The starting design is a 66-residue minibinder modelled against NADH-quinone oxidoreductase subunit C from Clostridia.

Target sequence: MEREYKNSDVKLKESLESAFGEKVKVENTRPHRLFVTVSRDDALEVVKFLNEKHGLTYVSTITGLDAEDHYEVIYHFLIENTSLSVRAVIPKEDKPWVDSIVHIIPGADLYEREIKDLLGIYPKGHPNPSRQTLPDDWPEDEYPLRKDWPAKERGIR

Starting binder sequence: QIERLIPILARRASRFVDPEDGEEMIYKLKQRLEDIDDVERFLNVLRRQKGVSEELVEFFRRRLLQ

This is the structural model for those sequences.
């Protein structure tokens, strides 16, 4: 017996592609699983869209990745029976950032602070982006999930 | 130091609802947990996190020890 959902994976994919065109790459990697790739500059609009049009209210976790030529922030959302991950691609720059989604999805609060701690990606618009995950005595500007940690400091003189 | 990171990594891993989403952490975990003892410490801390299923623990165990 198939349950009828307003926001099935097929409907979500079509909706995102219609609304954002070339700004998003939407992959239905398996039934009930969507992976959405978007520029950091457009990520907040995608989250607002999913909230307003598709009832997005729940984030299970937010992860970060140091890729070779960029950073990523990946939001793991659930809408009805569809797991939907939004991957925001962030250029490697001196002060990497992503717009905070906390005013849309309050459950993102601690996860965004965690990403700042671990990768140094600043959540613009977060009301209190203070240290949350790393111990207070952890060295400032050492981000343990970046590829260059800790080898950049070891043995270099 | 890696020993201080293991609890942090385990808490992050514990939050995956779909164990297959943990795949994105596997590469990073293999980079950080190069010693089998570190892998076992990670799995032990993960198992003790609130709400963690044995399915999630087994996903990480299989991927990290193979």
């Amino acid at each position: 017996m198939e349950r009828e959902y307003k926001n099935s994976d097929v409907k979500l994919k079509e909706s995102l592609e219609s609304a954002f065109g070339e700004k998003v790459k939407v992959e239905n990697t398996r039934p009930h699983r969507l992976f959405v790739t978007v520029s950091r500059d457009d990520a907040l609009e995608v989250v607002k869209f999913l909230n307003e049009k598709h009832g997005l209210t729940y984030v299970s976790t937010i992860t970060g990745l140091d890729a070779e030529d960029h950073y990523e922030v990946i939001y793991h959302f659930l809408i009805e029976n569809t797991s939907l991950s939004v991957r925001a691609v962030i250029p490697k720059e001196d002060k990497p950032w992503v717009d905070s989604i906390v005013h849309i999805i309050p459950g993102a609060d601690l996860y965004e602070r965690e990403i700042k701690d671990l990768l140094g990606i600043y959540p613009k618009g977060h009301p209190n982006p203070s240290r949350q995950t790393l111990p207070d005595d952890w060295p400032e500007d050492e981000y343990p999930l970046r590829k260059d940690w800790p080898a950049k400091e070891r043995g270099i003189r | 130091q890696i020993e201080r990171l293991i609890p942090i990594l385990a808490r992050r891993a514990s939050r995956f609802v779909d164990p297959e989403d943990g795949e994105e952490m596997i590469y990073k975990l293999k980079q950080r947990l190069e010693d089998i003892d570190d892998v076992e410490r990670f799995l032990n801390v993960l198992r003790r996190q609130k709400g963690v299923s044995e399915e999630l623990v087994e996903f990480f165990r299989r991927r990290l020890l193979q």

The binder meets the target with two helices and the loop between them. On helix 1, R4, L5 and I8 lie against a largely nonpolar surface that includes the target's L118, P135, W138 and W149, while R12 and R15 form salt bridges with target E114. In the loop, F16 rests on target T61 and T63. The binder's acidic D18, E20 and D21 face target R30 and R33. Further along helix 2, E24 hydrogen-bonds to target T63 and H76, and K28 and R32 reach the backbone of the target loop around L145.

All structures and binding outcomes here are computed predictions, with no affinity measurements behind them. Each trial makes a substitution in the running best, which at first is the starting design.

## Trial 1: Y27R

Problem: Y27, on binder helix 2, only grazes target K147. What does Y27R do?

Solution: The predicted effect is negative, and the variant cannot be placed on the target with confidence. Arginine may be repelled by the nearby lysine, though so faint a contact offers little explanation.

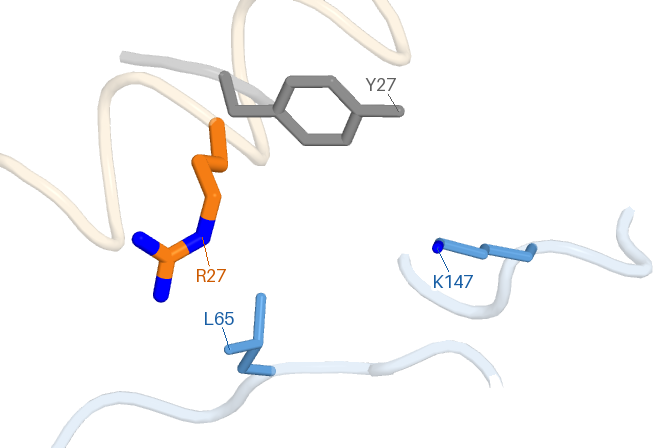
Y27R beside target L65 and K147, with the old side chain in gray, the new one in orange and target residues in blue. Dashes in these pictures mark polar contacts in a single prediction; the text follows the consensus of the predictions, so the two can differ.

## Trial 2: E20D

Problem: E20, on binder helix 2, forms a salt bridge with target R30. How does E20D, with the same charge on a shorter side chain, compare?

Solution: It is inferior by the score, and no reliable pose emerges. Aspartate is one methylene shorter and may not reach the arginine as comfortably.

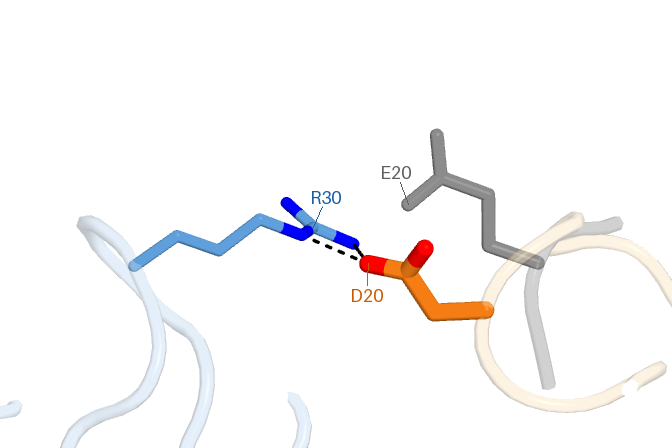
E20D shown with target R30.

## Trial 3: E20S

Problem: E20S puts a small, neutral side chain in place of the glutamate that pairs with target R30. What follows?

Solution: The variant is inferior to the running best by the score, and its placement is uncertain. Taken with E20D, this suggests that the position needs both the charge and the reach of glutamate.

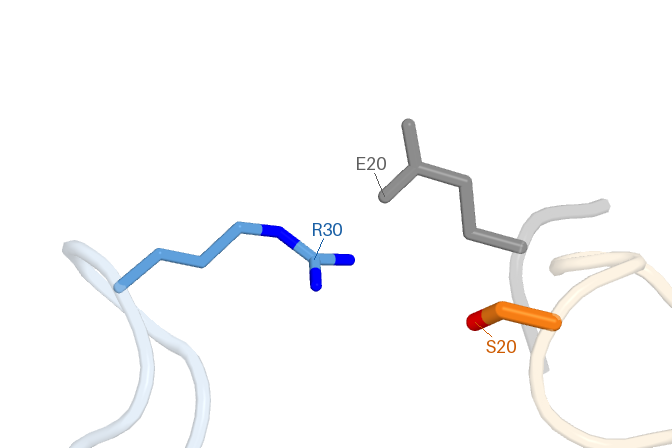
E20S next to target R30.

## Trial 4: R15L

Problem: R15, on binder helix 1, lies against target T61 and Y111 and pairs with target E114. How does the nonpolar R15L fare?

Solution: Its predicted effect is negative, with no dependable model of the complex. Leucine suits a helix but cannot form a salt bridge, which is the likely cost.

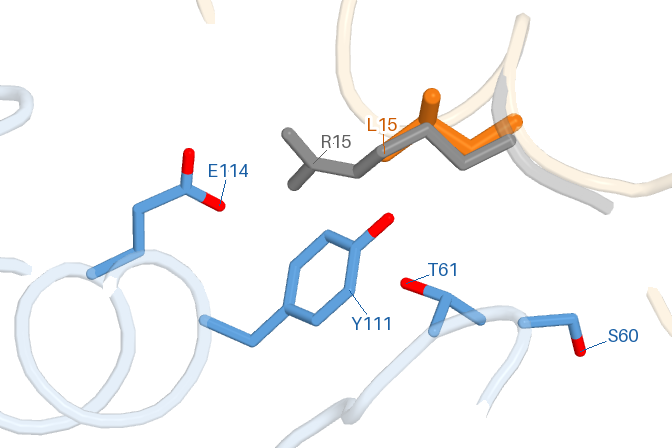
R15L among target S60, T61, Y111 and E114.

## Trial 5: R15P

Problem: What if R15P places proline at this same site, where arginine meets target T61, Y111 and E114?

Solution: By the score it is inferior, and the binder finds no convincing position. Like leucine, proline removes the long, charged side chain, a plausible shared cause. It may also distort the helix.

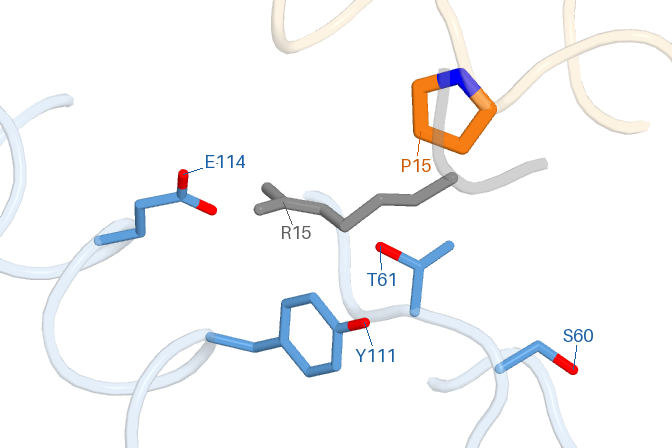
R15P with target S60, T61, Y111 and E114.

## Trial 6: E24Q

Problem: E24, on binder helix 2, hydrogen-bonds to target T63 and H76 and rests against target T63 and I74. Does E24Q, similar in shape but uncharged, make a difference?

Solution: The predicted effect is negative, and the binding mode is left unresolved. The carboxylate may accept those hydrogen bonds better than an amide does.

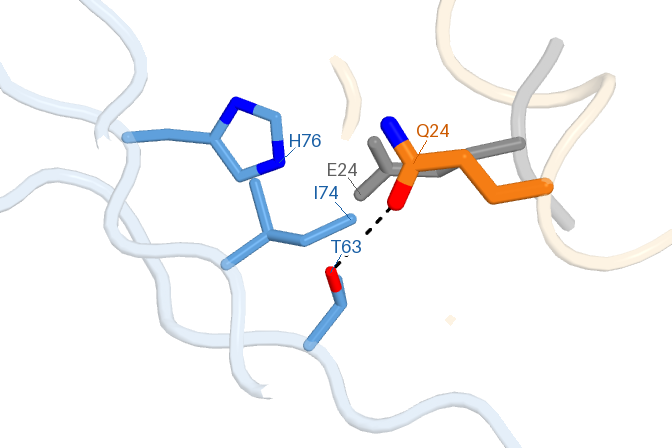
E24Q facing target T63, I74 and H76.

## Trial 7: F16P

Problem: F16, in the binder's connecting loop, covers target T61 and T63. What comes of F16P?

Solution: It proves inferior by the score and yields no trustworthy pose, so the starting design remains the running best. Proline probably cannot cover the threonines as the broad aromatic ring does, and it also restricts the loop's backbone.

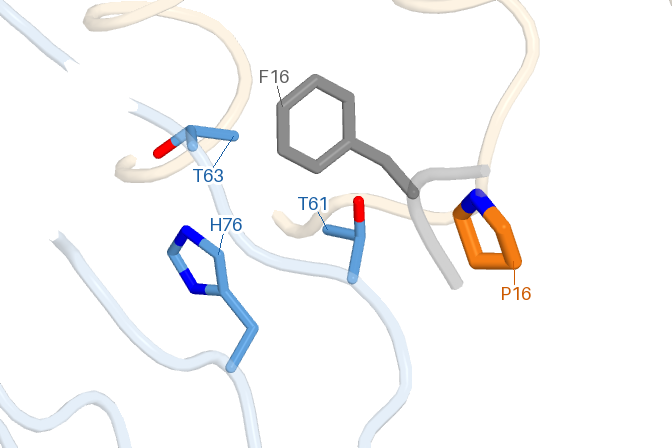
F16P near target T61, T63 and H76.

## Trial 8: R12K

Problem: R12, on binder helix 1, touches target E114 and L118 and forms a salt bridge with the former. What is the effect of R12K, which keeps the charge?

Solution: The variant is superior by the score and becomes the running best. K12 retains the arginine's contacts and also meets target L145. The slimmer lysine may fit better between the target's leucines while still satisfying the glutamate.

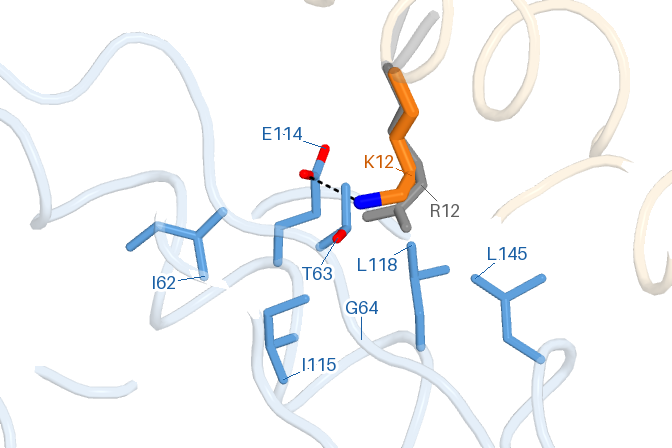
R12K surrounded by target residues including E114, I115, L118 and L145.

## Trial 9: R4F

Problem: In the R12K design, R4 on helix 1 touches target P135 and forms a salt bridge with target D137. How does R4F compare?

Solution: The predicted effect is about neutral, and the substitution is not kept. F4 lies against target W138 in place of the old partners, while binder L5 loses its contact with that tryptophan. The gains and losses may roughly cancel.

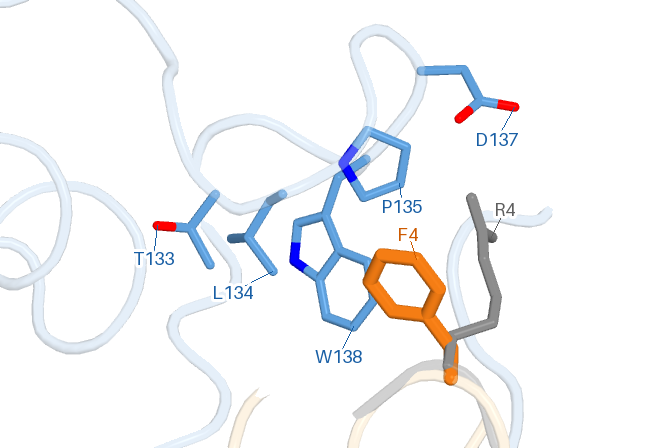
R4F alongside target T133, L134, P135, D137 and W138.

## Trial 10: L33F

Problem: L33, in the binder loop after helix 2, has no lasting contact with the target. Does the bulkier L33F matter?

Solution: It is inferior by the score, and the complex cannot be modelled reliably. Interface contacts do not explain this, although the larger ring might disturb the binder's own fold.

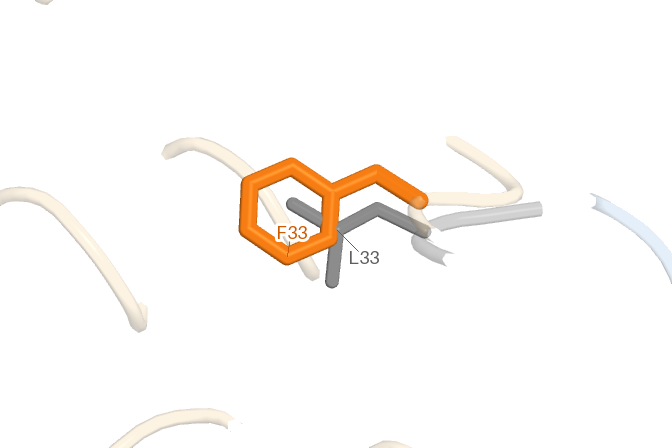
L33F, with no target residue near enough to be drawn.

## Trial 11: F16L

Problem: F16L keeps a hydrophobic side chain where the binder's loop meets target T61 and T63. How does it fare?

Solution: The predicted effect is negative, and no clear docking arrangement appears. Since neither leucine nor proline stands in for phenylalanine, the size or flat face of the ring seems to matter.

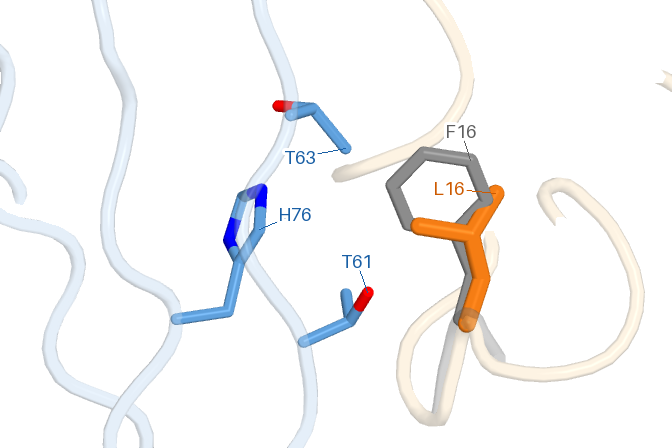
F16L beside target T61, T63 and H76.

## Trial 12: E24R

Problem: In the running best, E24 hydrogen-bonds to target T63 and H76 and touches target I74. What happens when E24R reverses its charge?

Solution: The result is inferior by the score, without a credible pose. Arginine is larger and donates hydrogen bonds where glutamate accepts them, so it probably matches this site poorly.

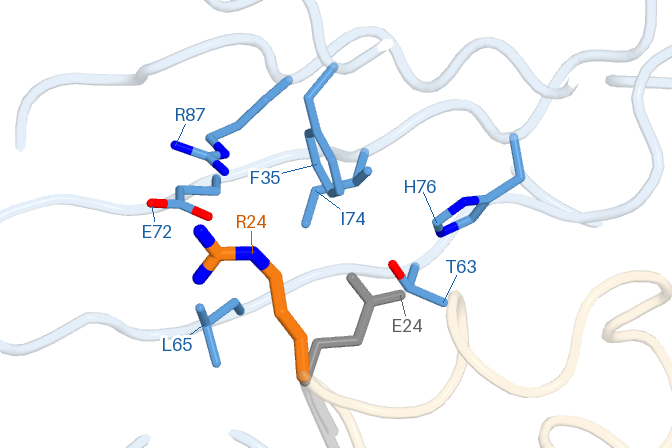
E24R amid target residues including T63, I74, H76 and R87.

## Trial 13: I8L

Problem: I8, on binder helix 1, sits against target L118 and T133. What does I8L, a swap between isomers, change?

Solution: Its predicted effect is negative, and the binder's position becomes uncertain. The two side chains are alike in size and hydrophobicity, so the fit may depend on isoleucine's branch lying close to the backbone.

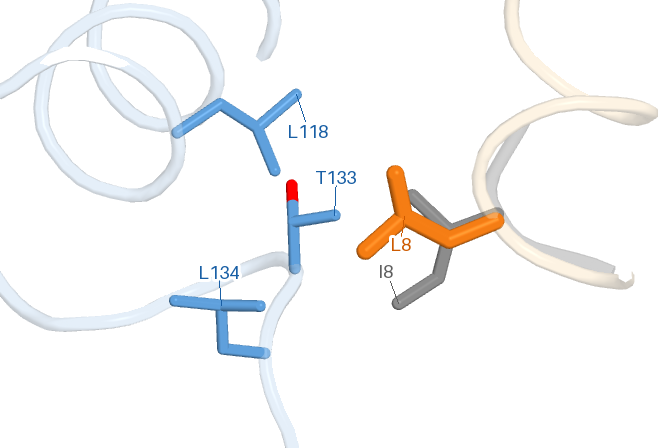
I8L with target L118, T133 and L134.

## Trial 14: E24Q with K12 present

Problem: Binder E24 still bonds to target T63 and H76 and lies against target I74. How does E24Q behave in the design carrying R12K?

Solution: Once more it is inferior by the score, though this time a pose is available. Q24 keeps the contact with target I74 but loses both hydrogen bonds, while binder K12 gains one to the backbone of target I62. That gain apparently does not compensate, supporting the idea that position 24 needs a carboxylate.

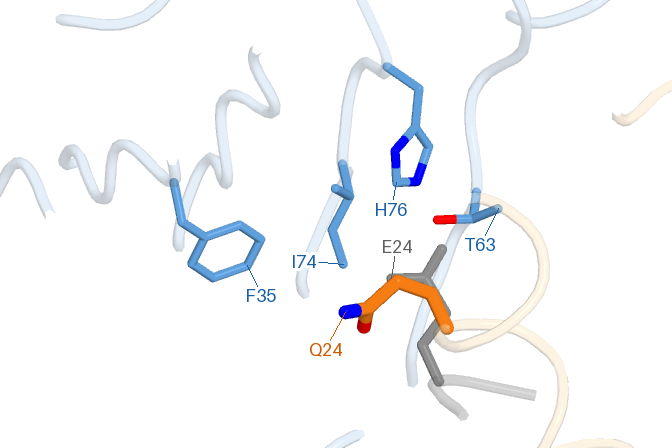
E24Q among target F35, T63, I74 and H76.

## Trial 15: K28I

Problem: K28, on binder helix 2, leans on target L145 and hydrogen-bonds to its backbone. What results from the nonpolar K28I?

Solution: The predicted effect is positive, making R12K+K28I the running best. I28 gives up the hydrogen bond but contacts target L65 as well as L145. Elsewhere, binder R4 meets target W138, binder E24 meets target L65, and binder D21 trades its packing against target H76 for a salt bridge with target R30. A hydrophobic side chain plausibly suits the two leucines better than a charged one, though the other shifts may contribute.

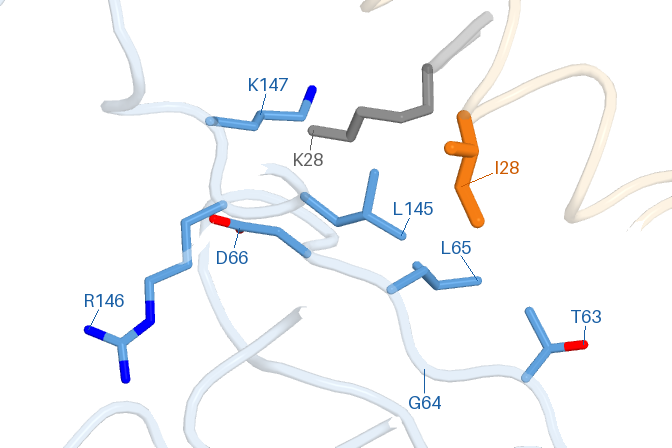
K28I near target residues including L65, L145, R146 and K147.

## Trial 16: R4F with I28 present

Problem: Binder R4 now touches target P135 and W138 and pairs with target D137. What does R4F do in the R12K+K28I design?

Solution: Here it is superior by the score and joins the running best. F4 loses the salt bridge but lies against both target P135 and W138. Binder L9 and K12 pick up contacts with target L145, and binder D21 hydrogen-bonds to target H76. In exchange, binder L5, D21 and E24 lose their contacts with target W138, R30 and L65, respectively.

An aromatic ring packs well against proline and tryptophan. In trial 9 it reaches only the tryptophan, so I28 may let the binder settle in a way that makes better use of F4.

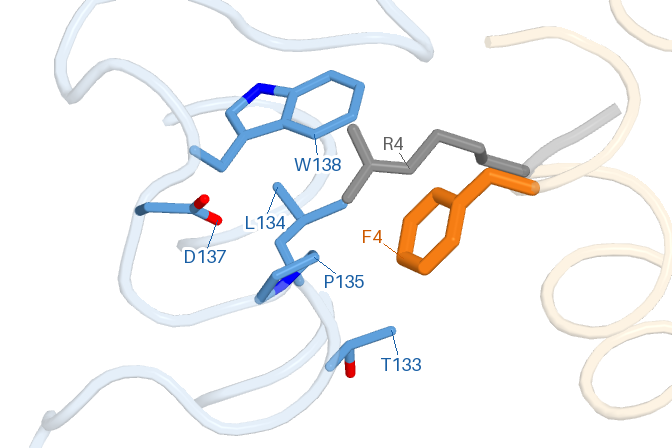
R4F shown with target T133, L134, P135, D137 and W138.

## Trial 17: Q31N

Problem: Q31, on binder helix 2, makes no persistent contact with the target. What does the shorter amide of Q31N bring?

Solution: The two designs are about level by the score, so Q31 stays. N31 forms no consistent contact either, which probably explains the lack of change.

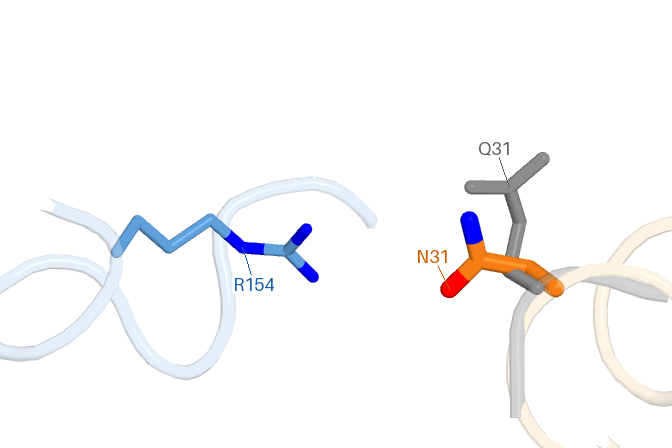
Q31N with target R154.

## The resulting design

The best design overall carries R4F+R12K+K28I. It is far superior to the starting design by the score, and its interface is predicted with confidence.

Final binder sequence: QIEFLIPILARKASRFVDPEDGEEMIYILKQRLEDIDDVERFLNVLRRQKGVSEELVEFFRRRLLQ

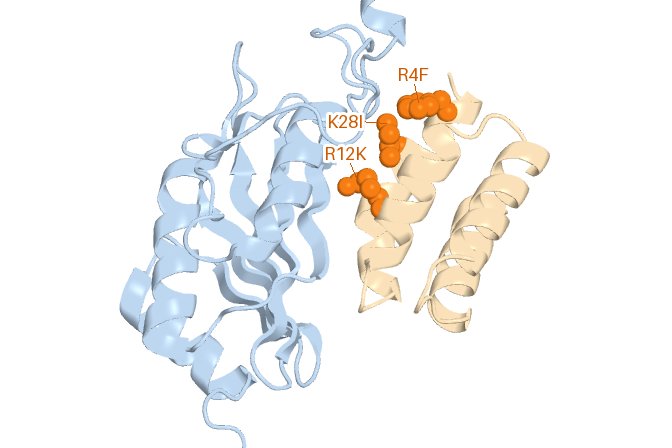
The whole final complex, with the target in pale blue, the binder in pale orange and the side chains that differ from the start as orange spheres.

## What this target wants from a binder

The predictions favor hydrophobic side chains against the target's nonpolar patches: isoleucine at binder position 28 against target L145, isoleucine at 8 against target L118 and T133, and, with I28 present, phenylalanine at 4 against target P135 and W138. Binder L5 and L9 extend this packing, and binder F16 supplies a ring over target T61.

They also favor specific charged residues. Lysine at binder position 12 and arginine at 15 pair with target E114, and glutamate at 24 hydrogen-bonds to target T63 and H76. The binder's D18 and D21, untested here, complement the target's R30 and R33. Glutamate is preferred at binder position 20 in the starting design, although it has no steady contact in the final model.

The changes to avoid, by these predictions, are neutralizing or reversing the charge of binder E24, shortening E20, replacing R15 with leucine or proline, and removing the ring of F16. Arginine at 27, phenylalanine at 33 and even the conservative leucine at 8 are also disfavored.